The target is a GAF domain-containing protein from Streptomyces, possibly just one domain of it.

Target sequence: MRLLGRSGDGAAAEDFGFLGLLLAGDRDIAGFVERTIGQVVAYDERRGTDLLRTLDAYFTCGMSPARTKDELHVHVNTVAQRLERVGRLLGEDWQSPARALEIQLALRLHRLSAPPRH

Starting antibody Fv (heavy chain H: and light chain L:, each numbered sequentially; unprefixed residues are the target's): VH: QVQLQQSGPELVRPGVSVKISCKGSGYTFKIAWMHWVKQSHAESLEWIGVIDLGEGGTNYNQKFKDKATMTVDISSSTAYLELARLTSEDSAIYYCARTRGFKMYLPYWGQGTLVTVSS VL: DIVMTQTPKFLLVSAGDKVTITCKASQSVDDMLTWYQQKPGQSPKLLIYYASNRYTGVPDRFTGSGYGTDFTFTISTVQAEDLAVYFCQQYDSDVFTFGGGTKVEIK

In silico complex, binder last:
């Protein structure tokens, strides 16, 4: 088997998260970003919201809602409500150390692949 | 478990101010928010606002921005709601309610503080 | 503000009946909707969050459903202790709003 898992055959690259990105090379970068934060990107596009920007600021601000609201110039509860919706989209474990690392990497890769605004 | 103990009933005259306390116990929070809710009668709940218990930042329902002031004393785990220039329309039960972490639904409620403004 | 329209205002039912309460939001709140129970002389008690998730210790007879603007709360077999006012509440916006409440009485 080229991919290892306890269940044997049929393990998909997406089952390995960040490790799958390292194993699969360049063409899986878009797949990794889509699996990791794609639901947040899609939600923002449908609803005209700023969840992705909020999520990025949250990590940049050291996972502090107070510093994040100051950075974004929003109400004190707005960051918490947006991050609660992120948890509904990405799963409630999104702040665990492993998931947080993957999300931060996906945010960086997404920013690098996005065209400049104009 | 988490308990919110509010100060006792207030009977006051129009034009004065009252300050209600809400003391939390039985839980250490990484991130916690205190909400205040007004109940004028059995079928009327109105959100007054929210205060960040860690740093004291507030967001008020616009209806209450000139009436209510929310503060927190972190060292005593106590939140406060001050109601200014009371009128009979301010007579109500006032609740504090607390989140758990980022989750903005409210599992923890104080027992309520009755404020009566005599005519 | 997001207006929450809750119906009916009042229900008189027999023990064992099914109770259905409806809440409509003036704009989508996705699943950021809660249901509270307030028994006489008590504080509100959280029953349902995320429109359909029962909070810890809430009996199975209490259920919620819906997404967007239309929400339903159901008590499958009402019991005498369920005499209360029930409120929906949205927290999708940064200004929280409640429904007008439904008083449930048991004859």
């Amino acid at each position: 088997m080229r991919l290892l898992g306890r269940s044997g055959d049929g393990a998909a690259a997406e089952d390995f998260g960040f490790l799958g990105l390292l194993l699969a090379g360049d063409r899986d970068i878009a797949g990794f970003v889509e699996r990791t934060i794609g639901q947040v990107v899609a939600y923002d596009e449908r609803r005209g919201t700023d969840l992705l920007r909020t999520l990025d600021a949250y990590f940049t601000c050291g996972m502090s809602p107070a510093r994040t609201k100051d950075e974004l110039h929003v109400h004190v509860n707005t960051v918490a409500q947006r991050l609660e919706r992120v948890g509904r989209l990405l799963g409630e474990d999104w702040q665990s150390p492993a998931r947080a690392l993957e999300i931060q990497l996906a945010l960086r890769l997404h920013r690098l692949s996005a065209p400049p605004r104009h | 478990q988490v308990q919110l103990q509010q100060s006792g009933p207030e009977l006051v005259r129009p034009g004065v101010s009252v300050k209600i306390s809400c003391k939390g116990s039985g839980y250490t929070f990484k991130i916690a928010w205190m909400h205040w809710v007004k109940q004028s009668h059995a079928e009327s709940l109105e959100w007054i606002g929210v205060i960040d218990l860690g740093e004291g930042g507030t967001n008020y329902n616009q209806k209450f921005k000139d009436k209510a002031t929310m503060t927190v004393d972190i060292s005593s785990s106590t939140a406060y709601l001050e109601l200014a220039r009371l009128t009979s329309e301010d007579s109500a039960i006032y609740y504090c309610a607390r989140t758990r972490g980022f989750k903005m639904y409210l599992p923890y409620w104080g027992q309520g503080t009755l404020v009566t403004v005599s005519s | 503000d997001i207006v929450m329209t809750q119906t009916p205002k009042f229900l008189l039912v027999s023990a064992g009946d099914k109770v259905t309460i409806t809440c409509k939001a003036s704009q989508s709140v996705d699943d950021m909707l809660t249901w509270y129970q307030q028994k006489p002389g008590q504080s509100p008690k959280l029953l349902i969050y995320y429109a359909s998730n029962r909070y810890t210790g809430v009996p199975d007879r209490f259920t919620g459903s819906g997404y967007g603007t239309d929400f339903t709360f159901t008590i499958s077999t009402v019991q005498a202790e369920d005499l209360a006012v029930y409120f929906c509440q949205q927290y999708d916006s940064d200004v929280f709003t409640f429904g007008g409440g439904t008083k449930v009485e048991i004859k």

All structures and outcomes here are model predictions, with no experiments behind them.

The first candidate carries H:G57A in CDR-H2, where the glycine only grazes V76. By the model, it is more likely to bind than the starting design and becomes the template. The alanine rests against A66 and V76, so its methyl group probably fills a small nonpolar gap. Nearby, H:E55 gives up its salt bridge to K69 and hydrogen-bonds to S64.

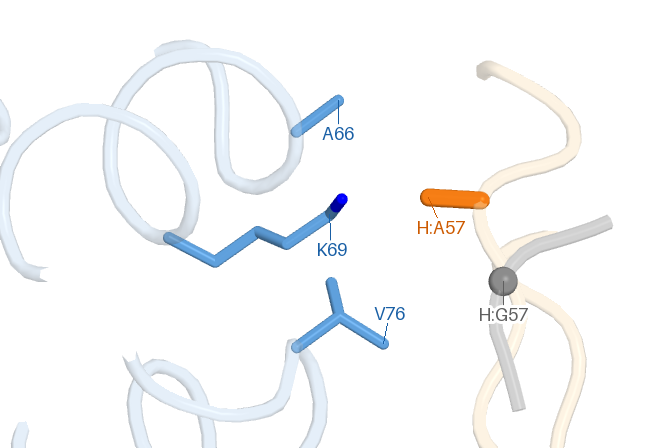
H:G57A with A66, K69 and V76, showing the old side chain in gray, the new one in orange and target residues in blue. Throughout, dashed lines are the polar contacts of just the one model drawn; a bond that most other predictions lack is treated as absent in the text.

Next, H:T58W in CDR-H2 is paired with H:M104F in CDR-H3. The threonine hardly reaches V76, and the methionine lies against A80. The model finds this candidate less likely to bind, so the template stays. The tryptophan adds no real contact, while the phenylalanine spreads over N77, A80 and Q81, and L:Y50 no longer leans on E84. A bulky ring may suit this partly polar patch poorly, but either mutation could be responsible.

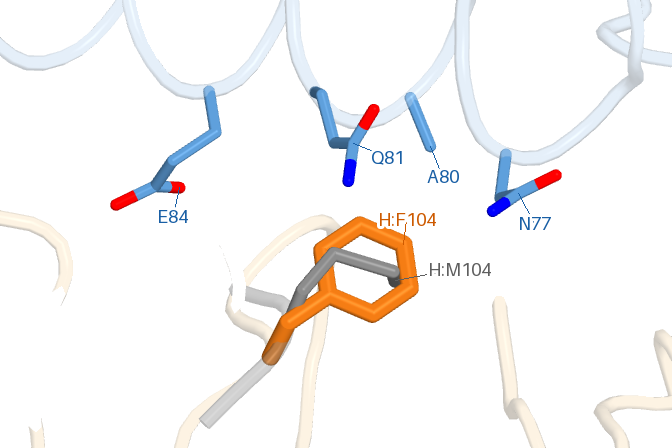
H:M104F with N77, A80, Q81 and E84.

L:Y50D changes a CDR-L2 tyrosine that hydrogen-bonds to E84 and lies against both E84 and R88. Binding becomes less likely by the model, and the tyrosine stays. The aspartate forms a salt bridge with R88, which apparently cannot make up for the lost ring and hydrogen bond.

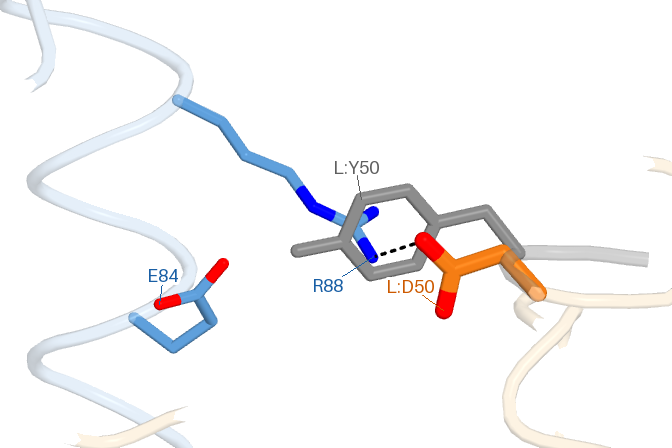
L:Y50D with E84 and R88.

L:Y50I puts a branched hydrocarbon in place of the same tyrosine, with its contacts to E84 and R88. This candidate is also predicted to be less likely to bind than the template. Isoleucine touches R88 but not E84, and H:K103 loses its hold on E84 and E92. Nonpolar contact with the arginine alone seems insufficient.

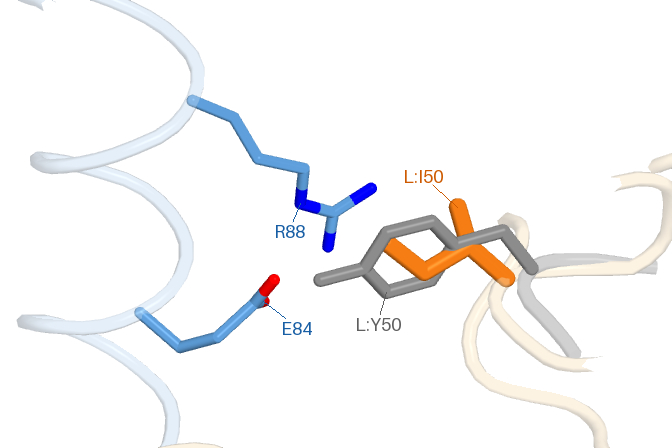
L:Y50I with E84 and R88.

H:E55L and H:T58R come together in CDR-H2. The glutamate sits against S64 and A66, hydrogen-bonding to S64 and the A66 backbone, while the threonine just brushes V76. The model rates the pair much less likely to bind, and neither is kept. It cannot place the antibody reliably, so there are no new contacts to read. Leucine cannot make the glutamate's hydrogen bonds, a plausible cost, though the arginine may contribute too.

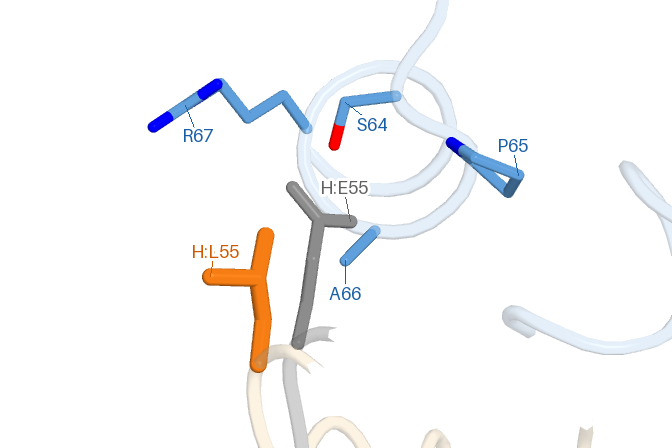
H:E55L with S64, P65, A66 and R67.

L:Y50F removes only the hydroxyl, the group that bonds to E84, from the tyrosine lying across E84 and R88. Predicted binding becomes far less likely, and the template is unchanged. The ring still touches both residues, but the hydrogen bond is gone, and H:E55 and H:A57 lose some contacts across the interface. Together with the aspartate and isoleucine results, this suggests that the bond to E84 matters. The contacts do not explain why the most conservative swap costs the most of these three.

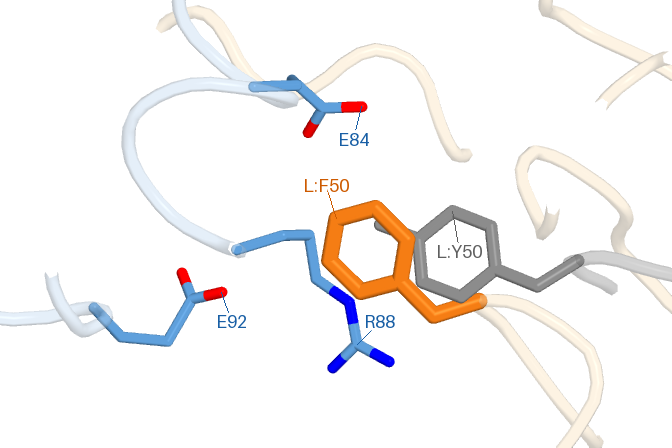
L:Y50F with E84, R88 and E92.

H:N59L replaces a CDR-H2 asparagine that nestles against H75 and N77 and hydrogen-bonds to both. By the model this candidate is much less likely to bind, and it is dropped. No dependable pose emerges. Leucine is similar in size but lacks the amide, so those polar partners probably need a side chain that can hydrogen-bond.

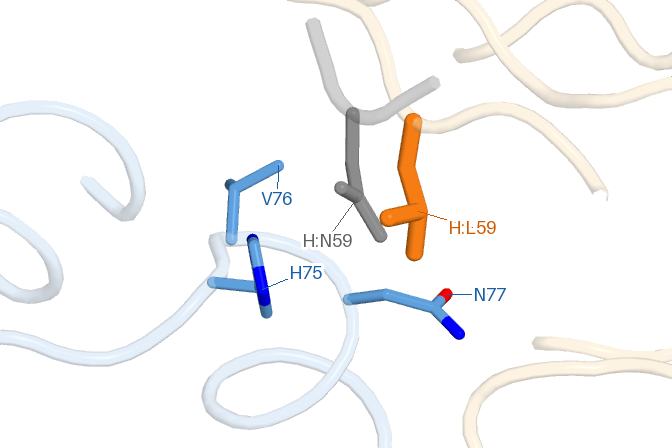
H:N59L with H75, V76 and N77.

Another candidate combines H:T58R with H:K103H in CDR-H3. The threonine is marginal to V76, whereas the lysine runs along E84 and forms a salt bridge with E92. The result is far less likely to bind in the model, so the template holds. The arginine remains peripheral, and the histidine makes a hydrogen bond to E92 in place of the salt bridge. A shorter, mostly neutral residue may serve this acidic patch poorly, but H:T58R is never tested alone and could share the blame.

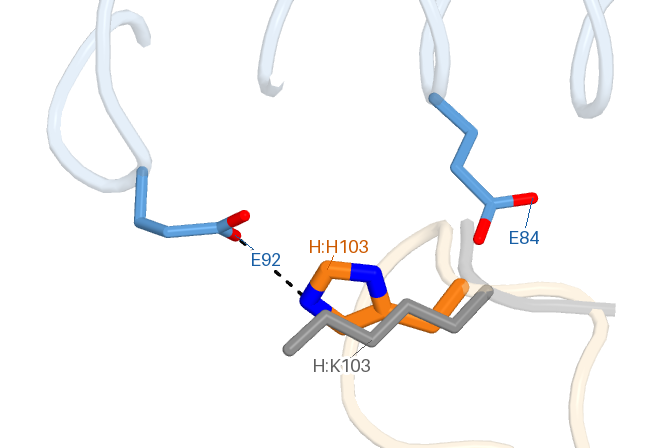
H:K103H with E84 and E92.

H:M104Q is tried with L:Y91S in CDR-L3. In the template, the methionine touches A80 and the tyrosine hydrogen-bonds to Q81 through its backbone. This candidate is more likely to bind, by the model, and takes over as the template. The glutamine hydrogen-bonds to Q81 and lies against Q81 and E84, the serine preserves the backbone bond, and H:K103 gains a salt bridge to E84. Meanwhile H:N59 trades its bonds to H75 and N77 for one to the N77 backbone. An amide plausibly suits the polar helix face, and the smaller serine may make room, but their contributions cannot be separated.

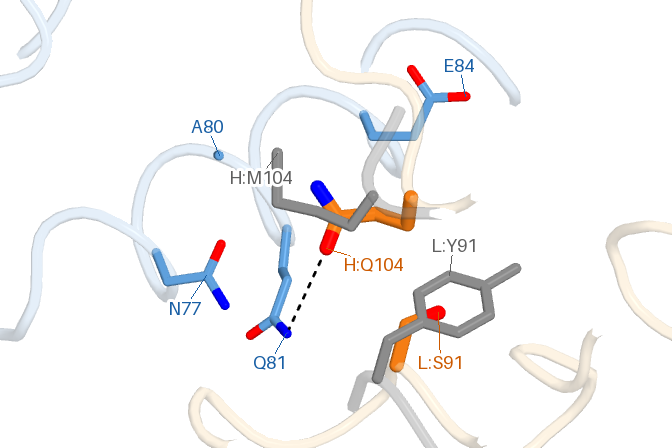
H:M104Q and L:Y91S with N77, A80, Q81 and E84.

H:V50N and H:K103E follow. The CDR-H2 valine rests on N77, and the lysine now bridges to both E84 and E92. The model judges the pair much less likely to bind, and both are discarded. The asparagine does hydrogen-bond to N77, but the glutamate loses the salt bridges and scarcely meets E84. Putting a negative charge by these acids is the likelier cause, though it is not isolated here.

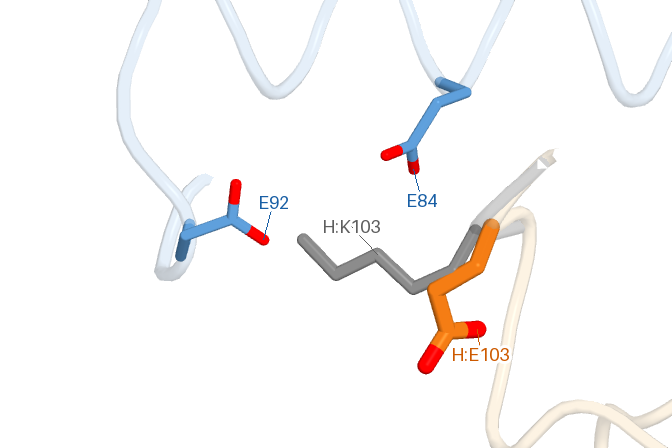
H:K103E with E84 and E92.

H:L106A in CDR-H3 and L:F96V in CDR-L3 both shrink hydrophobic side chains. The leucine has no consistent target contact, and the phenylalanine only skims N77 and Q81. Binding is far less likely according to the model, and the template is retained. The complex has no trustworthy pose, and such light contacts do not explain the loss. One or both residues may support the loops or the pairing of the two chains.

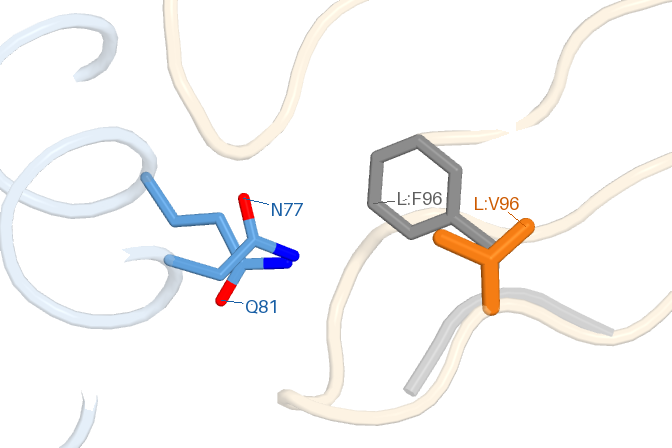
L:F96V with N77 and Q81, the variant overlaid on the earlier design's pose.

H:V50I comes with L:S93G in CDR-L3. The valine contacts N77, and the serine uses its backbone to hydrogen-bond to Q81. By the model, this candidate is about as likely to bind as the template, which stays in place. Isoleucine still meets N77 and glycine keeps the backbone bond, which probably explains the tolerance. H:N59 regains its earlier bonds, while H:Q104 loses its bond to Q81.

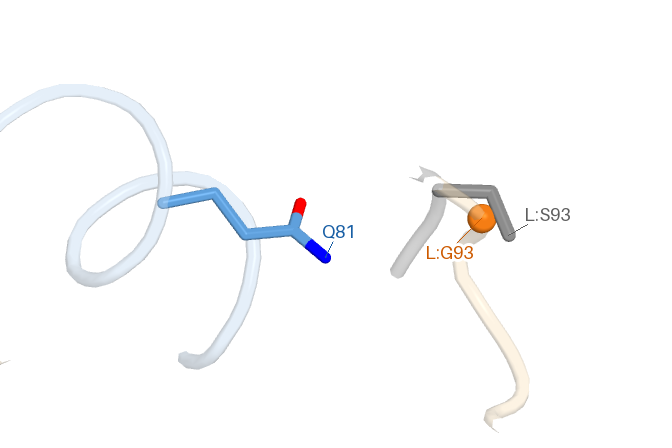
L:S93G with Q81.

H:K103E is now paired with L:Y50K, replacing the lysine that bridges to E84 and E92 and the tyrosine that spans E84 and R88. The prediction makes this candidate much less likely to bind, so neither is carried forward. The new lysine forms a salt bridge with E84 but sits against the like-charged R88, and the glutamate again makes almost no contact. Charge repulsion could be at work in both places.

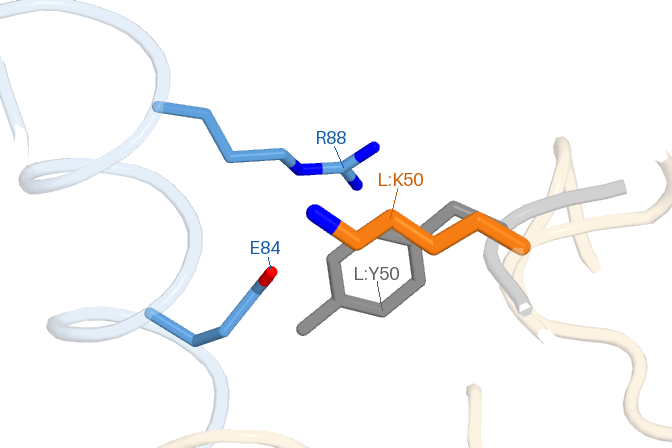
L:Y50K with E84 and R88.

H:W33F in CDR-H1 is combined with L:S52T in CDR-L2. The tryptophan covers P65, V76 and A80, while the serine has no lasting contact with the target. The model finds this candidate more likely to bind, making it the new template. Phenylalanine keeps P65 and A80 but releases V76, and the threonine stays clear of the target. H:N59 again bonds to H75 and N77, while H:Q104 loses its bond to Q81. The smaller ring may fit this nonpolar patch more comfortably, although an indirect effect of the threonine cannot be excluded.

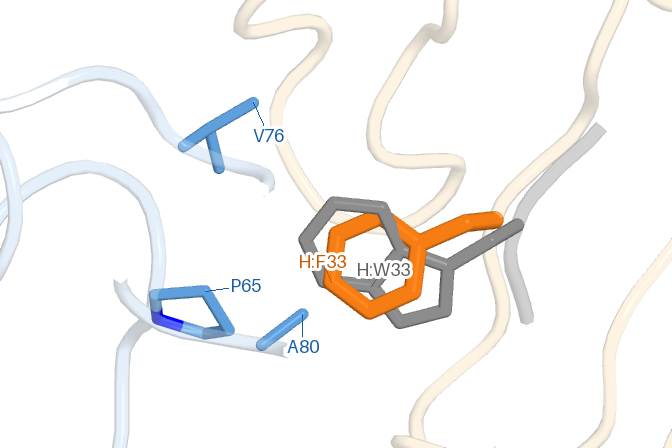
H:W33F with P65, V76 and A80.

The best design overall thus carries H:W33F, H:G57A, H:M104Q, L:S52T and L:Y91S. It is predicted to be far more likely to bind than the starting Fv, with a confidently modelled interface.

Final sequence: VH: QVQLQQSGPELVRPGVSVKISCKGSGYTFKIAFMHWVKQSHAESLEWIGVIDLGEGATNYNQKFKDKATMTVDISSSTAYLELARLTSEDSAIYYCARTRGFKQYLPYWGQGTLVTVSS VL: DIVMTQTPKFLLVSAGDKVTITCKASQSVDDMLTWYQQKPGQSPKLLIYYATNRYTGVPDRFTGSGYGTDFTFTISTVQAEDLAVYFCQQSDSDVFTFGGGTKVEIK

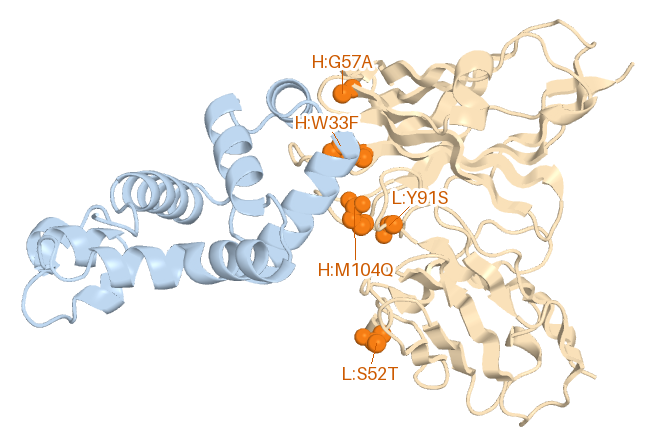
The whole final complex, with the target in pale blue, the binder in pale orange and side chains that differ from the start as orange spheres.

For this target, the predictions favor nonpolar side chains over P65, A66, V76 and A80, here H:F33 and the small H:A57. H:F102, never varied, extends that cover to Y58, L83 and W94. Along the polar stretch they favor hydrogen-bonding groups: H:N59 at H75 and N77, H:E55 at S64, and the CDR-L3 backbone at N77 and Q81. H:Q104 lies against Q81 and E84, and arrived together with the small L:S91.

Around E84, the predictions favor tyrosine at L:Y50, with its hydroxyl on E84 and its ring against R88, and a long positive side chain at H:K103 reaching E84 and E92. The unvaried L:D30 and L:D31 supply negative charge for R47, R85 and R88.

The predictions argue against removing the L:Y50 hydroxyl or the H:N59 amide. On the weaker evidence of paired mutations, also avoid an acid at H:K103, leucine at H:E55, bulky replacements at H:T58 or H:M104, and shrinking H:L106 and L:F96 together.